Side-chain changes in a minibinder against a DUF7668 domain-containing protein

The target was a DUF7668 domain-containing protein from Eubacteriales.

Target sequence, possibly a single domain: MELKDTIKQEIINIYKLFVFKGYETLKRRYLSDDKQIEDFIRALHEYWEFWEEEGTVTMPSIDEFNSIEIIEIDTPKSALREFNVTFDFWINGKKSNLTLECYIEYYNQEDMRVYLYDLHAM

Starting binder sequence: PRRRWRRYEHYYFDFSGMTRDELEELMEEVKEEAKAIMEEIRKNGGGDPELTAEFQELYAEFVAIKEALQ

The predicted pose of the binder on its target:
């Protein structure tokens, strides 16, 4: 499997965890500081308050995951390759301007680390 | 002029001297203005960096007001 396909699959897995509210798994697997999960939950609630509606993160059609944007970082700091990866959330069945941002450190075929970085509007 | 960043960390908002009622009023005004900018972005098909930057600043102000009201 190509590296970008592996990255894409990991982002799909993370996205599904948001859909199914698997926050303990997100915290354990993808955050270096467990308390950061509250920042992501708060960003969702801020977005819902902004639009004045309670929302639900929903699964898009599978083809929408082709829009995952993978940007390789030109000057990695610690890993062999590093990536910034973004994907827009779908809320109540509609594409939103709330963007999930992940940071990826690739060391070798058996050691790739994926971190939640931010959830931001635009 | 402000630079766009992925986070809202470089925006500066000063709400000192404002009552809770004044902050709530400002929050509603900011929300309505941000929604109007988003509507313009949608009508123009996106890609206008000035409109995008304006929305981002207004959304950051909304978040900052919510924080001040906590």
């Amino acid at each position: 499997m190509e590296l970008k396909d592996t990255i894409k699959q990991e982002i799909i897995n993370i996205y599904k965890l948001f859909v199914f509210k698997g926050y303990e798994t997100l915290k354990r697997r993808y955050l270096s500081d467990d308390k950061q999960i509250e920042d992501f939950i708060r960003a969702l609630h801020e977005y819902w308050e902004f639009w004045e509606e309670e929302g639900t993160v929903t699964m898009p059609s599978i083809d929408e995951f082709n829009s995952i944007e993978i940007i390789e970082i030109d000057t990695p700091k610690s890993a062999l390759r590093e990536f910034n990866v973004t994907f827009d959330f779908w809320i109540n069945g509609k594409k939103s301007n709330l963007t999930l941002e992940c940071y990826i450190e690739y060391y070798n075929q058996e050691d790739m680390r994926v971190y939640l970085y931010d959830l931001h509007a635009m | 002029p402000r630079r766009r960043w992925r986070r809202y960390e470089h925006y500066y908002f000063d709400f000192s001297g404002m009552t809770r009622d004044e902050l709530e009023e400002l929050m509603e005004e900011v929300k309505e203005e941000a929604k109007a900018i988003m509507e313009e972005i949608r009508k123009n098909g996106g890609g206008d960096p000035e409109l995008t930057a304006e929305f981002q600043e207004l959304y950051a102000e909304f978040v900052a007001i919510k924080e001040a009201l906590q």

All structures and outcomes here were computed rather than measured, so real binding may differ from these predictions.

1. The binder mutations Tyr8→Phe + Phe55→Asn were computed to be strongly unfavorable relative to the starting design, which remained the baseline. Tyr8, in the binder's N-terminal loop, had hydrogen-bonded to the backbone of target Ala121, while Phe55 on helix 2 had rested against target Phe50 and Met122. The variant could not be placed reliably on the target. Removing the tyrosine hydroxyl and putting a small polar amide into a hydrophobic contact were both plausible causes.

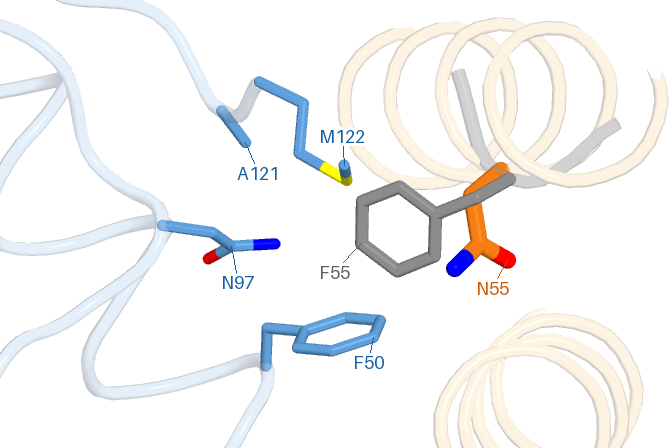
Phe55→Asn near target Phe50, Asn97, Ala121 and Met122, with the variant overlaid on the earlier pose (old side chain gray, new one orange, target residues blue). Only one of the repeated predictions is pictured each time, with dashes for its possible hydrogen bonds; a bond that most other predictions lack is treated as absent in the text.

2. With Glu28→Tyr + Lys35→Glu, both on helix 1, predicted affinity decreased, and the pair was dropped. Binder Glu28 had sat near the like charge of target Glu52. Lys35 had lain against target Phe50 and Trp51 and hydrogen-bonded to the Phe50 backbone. No dependable pose emerged, but the pair may simply have traded one acid near Glu52 for another while giving up a hydrogen-bond donor.

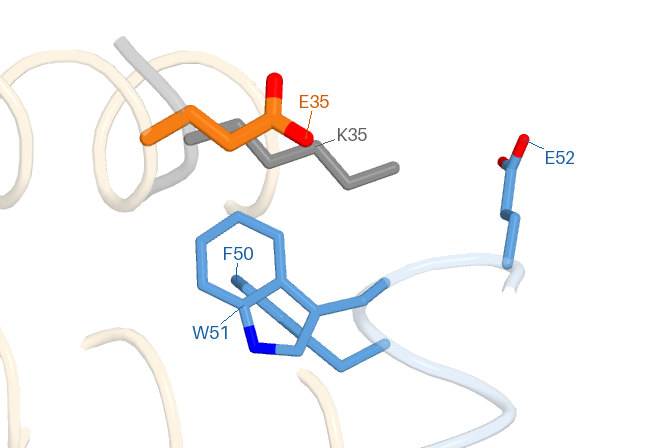
Lys35→Glu beside target Phe50, Trp51 and Glu52.

3. Lys35→Glu + Lys66→Asn was computed to be unfavorable, leaving the baseline unchanged. Binder Glu35 still touched target Trp51 but lost both the packing and the hydrogen bond with Phe50. On helix 2, Lys66 had lain along target Glu46 and Glu49 and formed a salt bridge with the latter, whereas the shorter, neutral Asn66 only hydrogen-bonded to Glu49. Both mutations removed positive charge facing an acidic surface, so either could have been responsible.

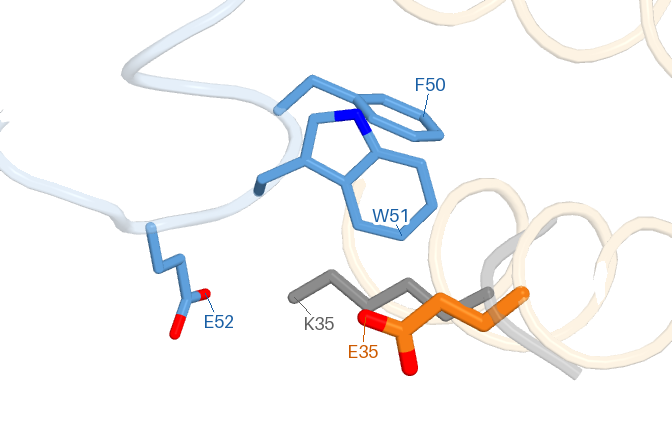
Lys35→Glu with target Phe50, Trp51 and Glu52 around it.

4. Lys35→Arg + Met38→Tyr increased predicted affinity and became the baseline. Arg35 kept the lysine's contacts with target Phe50 and Trp51 and added a salt bridge to Glu52, in keeping with arginine's longer reach. One turn along helix 1, Tyr38 preserved the methionine's packing against target Trp51 and Met122 and also reached Asn97. Elsewhere, binder Arg7 and Lys31 gained hydrogen bonds to the backbone of target Met122 and Glu49, respectively. The charge pair and the broad aromatic ring may both have helped, but neither was tested alone.

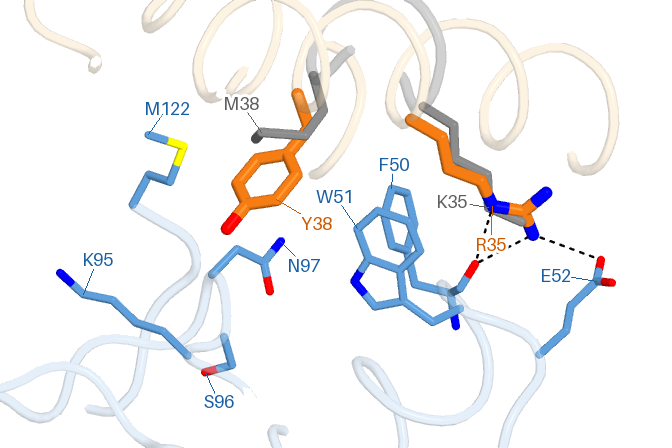
Lys35→Arg + Met38→Tyr among target Phe50, Trp51, Glu52, Asn97 and Met122.

5. For Lys31→Val + Arg42→Tyr, both on helix 1, the computed effect was unfavorable, and neither was kept. Lys31 had hydrogen-bonded to the backbone of target Glu49, leaned on Phe50 and Glu52, and formed a salt bridge with Glu52. Valine, short and uncharged, retained only the Phe50 contact. Binder position 42 made no lasting contact with either side chain, which pointed to the missing lysine as the likelier cause.

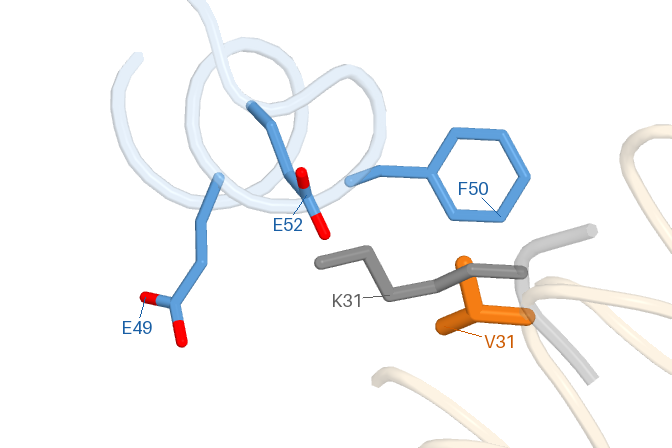
Lys31→Val facing target Glu49, Phe50 and Glu52.

6. Arg35→Pro + Phe62→Val sharply decreased predicted affinity and was discarded. Arg35 had engaged target Phe50, Trp51 and Glu52, and Phe62 on helix 2 had covered target Glu46, Glu49 and Phe50. The variant had no trustworthy binding pose. Proline tends to disrupt a helix and valine cannot span the surface of a phenyl ring, so the contributions of both helices may have suffered.

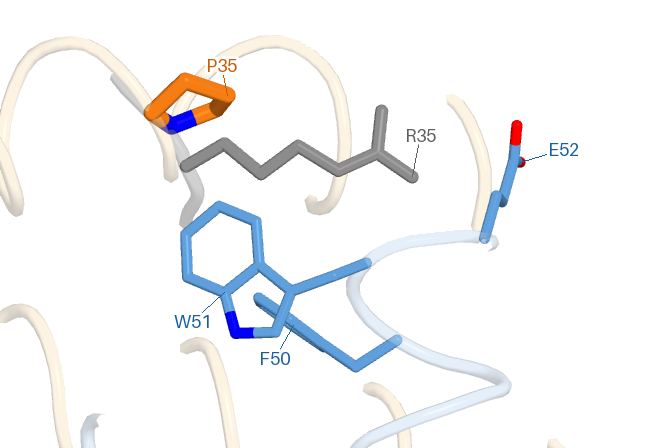
Arg35→Pro next to target Phe50, Trp51 and Glu52.

7. The single mutation Lys66→Arg was computed to be favorable and joined the baseline. By this stage the lysine, near the end of helix 2, contacted only target Glu49. Arginine kept that packing and salt bridge and also lay against target Glu46. Its broad guanidinium group probably suited these neighboring acids on the target helix, extending the contact while preserving the charge. Far from the mutation, binder Pro1 also met target Tyr115.

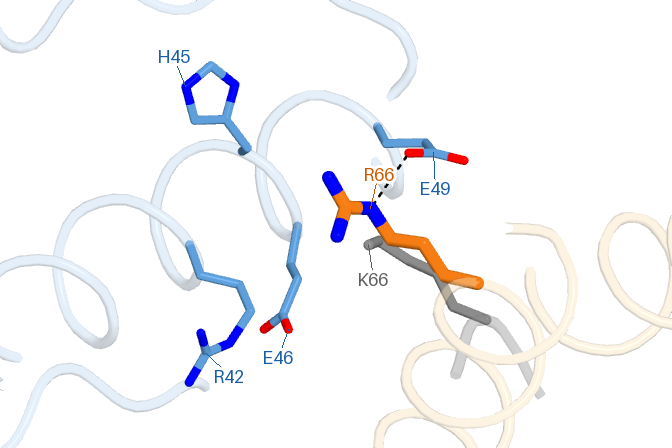
Lys66→Arg alongside target Arg42, His45, Glu46 and Glu49.

8. Phe62→Ile + Val63→Ile brought a large decrease in predicted affinity, so the baseline stood. Both helix 2 residues had touched target Glu46, and Phe62 had also reached Glu49 and Phe50. The variant's placement was too uncertain to read new contacts from it. Since both replacements were hydrophobic, the result suggested that this patch depended on shape, perhaps that of the flat ring at position 62.

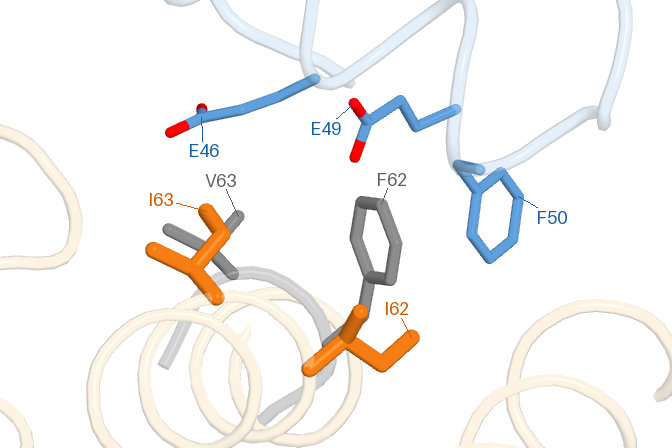
Phe62→Ile + Val63→Ile opposite target Glu46, Glu49 and Phe50.

9. Arg3→Ile + Arg35→Tyr left predicted affinity about the same and was not adopted. In the binder's loop, position 3 exchanged a backbone hydrogen bond with target Tyr117 for packing against it, and neighboring loop contacts shifted. Tyr35 lost the salt bridge to target Glu52 but kept the Phe50 backbone hydrogen bond and the contacts with Phe50 and Trp51. Packing and hydrogen bonding may therefore have mattered more than positive charge at position 35, although the loop could have compensated.

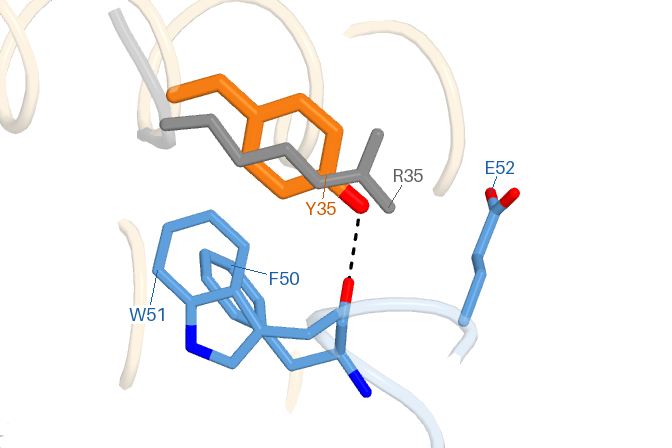
Arg35→Tyr near target Phe50, Trp51 and Glu52.

10. Tyr8→His + Phe62→Met was computed to be highly unfavorable and was set aside. In the baseline, binder Tyr8 only grazed target Ala121, whereas Phe62 sat against target Glu46, Glu49 and Phe50. No reliable complex was obtained. Exchanging the rigid ring for flexible methionine seemed the likelier problem, consistent with rounds 6 and 8, though each of these included a second mutation.

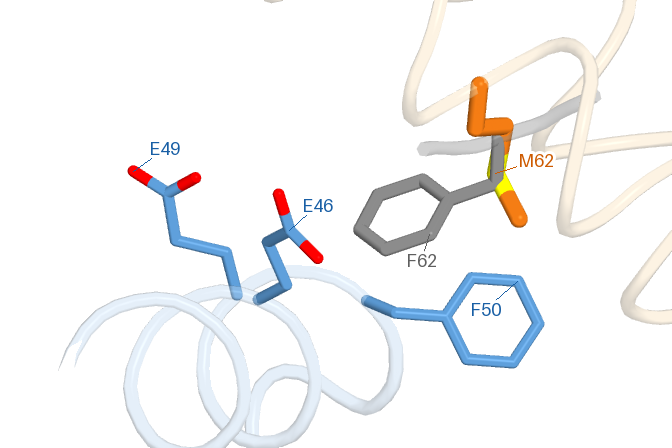
Phe62→Met beside target Glu46, Glu49 and Phe50.

11. Pro1→Asn was computed to be essentially neutral, and proline stayed. The binder's first residue had touched target Tyr115, while asparagine found no stable partner. Binder Arg2 also moved away from target Lys77, and Arg4 stopped packing against target Tyr117. These contacts at the tip of the loop apparently contributed little overall.

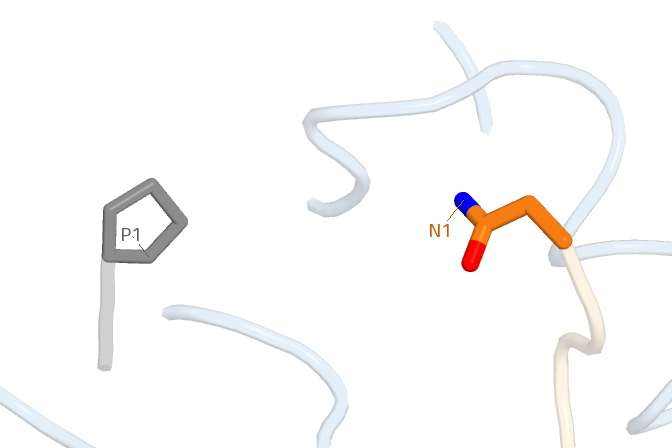
Pro1→Asn, with the old binder overlaid on the new pose and no target residue near enough to draw.

12. After Pro1→Val + Lys31→Phe, predicted affinity decreased steeply, and the baseline was retained. Val1 lost contact with target Tyr115. Phe31 still met target Phe50 but made neither the Glu52 salt bridge nor the Glu49 backbone hydrogen bond. The binder's loop also rearranged: Trp5 reached target Phe40, Ala43 and Asp118, while Arg3 lost its hydrogen bond to target Tyr117. Because position 1 had tolerated a change in round 11, replacing the lysine was the more probable cause.

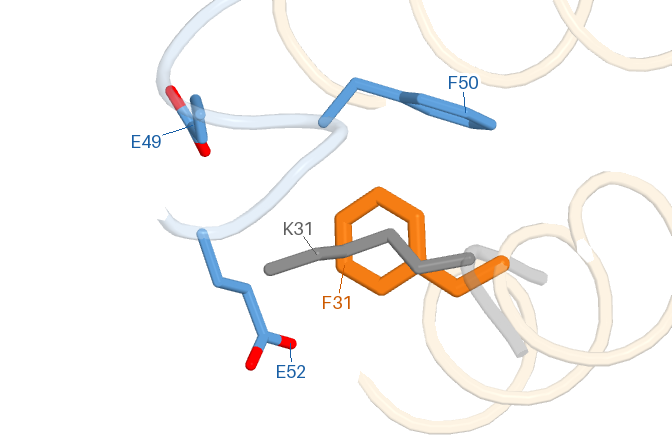
Lys31→Phe with target Glu49, Phe50 and Glu52.

13. Glu28→Met + Lys31→Asn was computed to be unfavorable and was not carried forward. Met28 removed the like-charge pairing with target Glu52 but made no steady contact of its own. Asn31 touched target Phe50 and hydrogen-bonded to its backbone, yet lost the lysine's links to Glu49 and Glu52. Together with the valine and phenylalanine variants, this suggested that binder position 31 needed both length and positive charge.

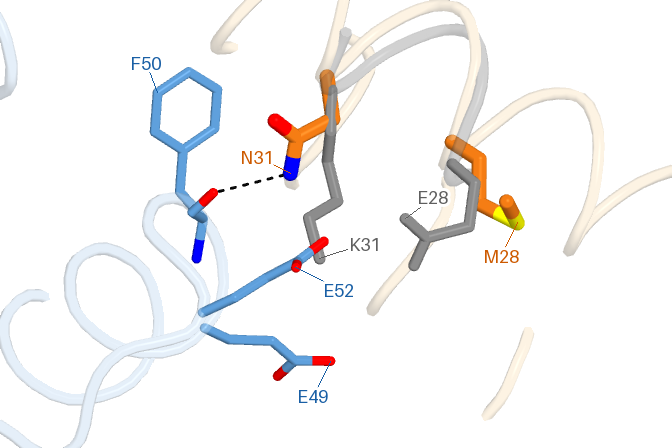
Glu28→Met + Lys31→Asn near target Glu49, Phe50 and Glu52.

14. Phe55→Leu on its own greatly decreased predicted affinity, so phenylalanine was kept. Leucine maintained the contact from helix 2 to target Met122 but no longer reached Phe50. The effect spread to helix 1, where Arg35 lost its packing against target Phe50 and Lys31 its hydrogen bond to Glu49. A new salt bridge from binder Arg66 to target Glu46 and a hydrogen bond from binder Tyr59 to the target's Tyr47 backbone did not make up for this. The aromatic ring probably helped seat both helices around Phe50.

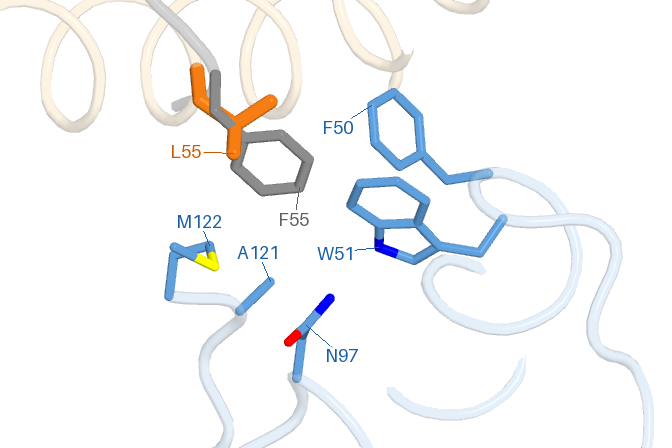
Phe55→Leu among target Phe50, Trp51, Asn97, Ala121 and Met122.

15. With Arg2→Ser + Arg3→Pro, predicted affinity hardly moved, and the baseline held. Arg2 had formed a salt bridge with target Glu82 and touched Tyr103 and the like-charged Lys77, whereas serine merely brushed target Ser32 and Tyr117. Pro3 replaced a backbone hydrogen bond to target Tyr117 with packing against Gln36 and Tyr117. The loop again seemed able to swap partners at little cost.

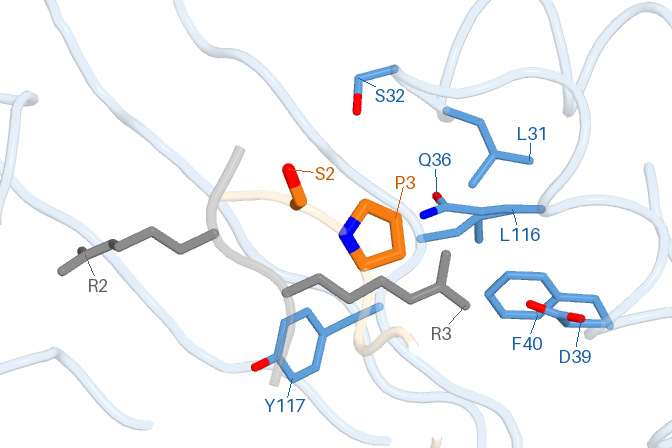
Arg2→Ser + Arg3→Pro near target Ser32, Gln36 and Tyr117.

16. Glu28→Asn + Gln56→Ser decreased predicted affinity and was left out. On helix 2, Gln56 had hydrogen-bonded to the backbone of target Met122, and serine, presumably too short, made no persistent contact. Asn28 removed the acid near target Glu52 without gaining a partner. The lost hydrogen bond was the simpler explanation, although every pair that replaced Glu28 had fared worse, so a role for that residue could not be excluded.

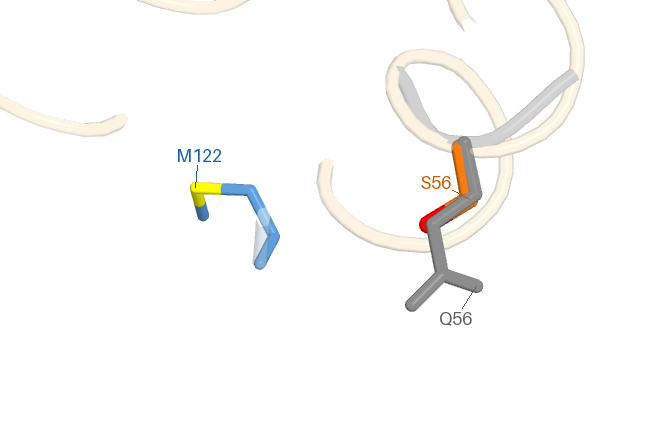
Gln56→Ser beside target Met122.

17. Arg4→Glu + Ala34→Gly was computed to be favorable and became the baseline. In the loop, Glu4 gave up the arginine's packing and backbone hydrogen bond with target Tyr117. On helix 1, Gly34 only skimmed target Phe50, where alanine had packed. Elsewhere, binder Tyr8, Thr52 and Phe55 gained contacts with target Ala121, Met122 and Asn97, respectively, and binder Arg2 left the like-charged target Lys77. The mutated residues' own contacts did not explain the gain, though the binder may have settled differently against the target.

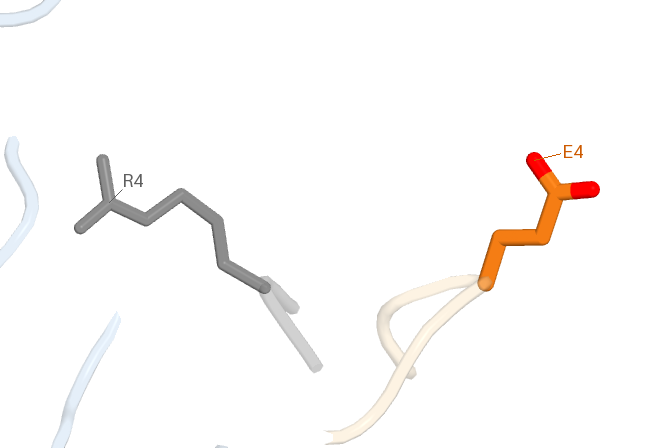
Arg4→Glu, with the old binder superimposed on the new pose and no target residue within drawing range.

The best design overall came from round 17 and carried Arg4→Glu + Ala34→Gly + Lys35→Arg + Met38→Tyr + Lys66→Arg. It was computed to be far more favorable than the starting design, and its interface was predicted with confidence.

Final binder sequence: PRREWRRYEHYYFDFSGMTRDELEELMEEVKEEGRAIYEEIRKNGGGDPELTAEFQELYAEFVAIREALQ

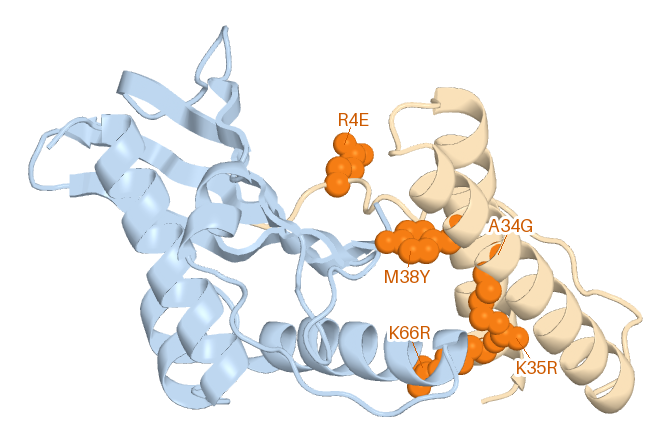
The whole final complex, with the target pale blue, the binder pale orange and side chains that differ from the start as orange spheres.

Against this target, the predictions favored a binder that covered Phe50, Trp51 and Met122 with aromatic side chains. Binder Phe55 had the clearest support, since even leucine was a costly substitute. Phe62 also appeared to need its ring, though it was only changed in pairs. Tyr38 extended the patch, and Tyr59 belonged to it but was never varied.

Around that core, the predictions favored long, positive side chains facing target Glu46, Glu49 and Glu52, namely binder Lys31, Arg35 and Arg66. Position 35 also seemed to accept tyrosine, which preserved the packing and hydrogen bond, while position 56 appeared to need glutamine's reach to the target's Met122 backbone. The first few loop residues were comparatively tolerant, and Glu4 and Gly34 were supported only as a pair. The changes to avoid, by these predictions, were non-aromatic residues at 55 or 62, an acid or proline at 35, and neutral replacements at 31 or 66.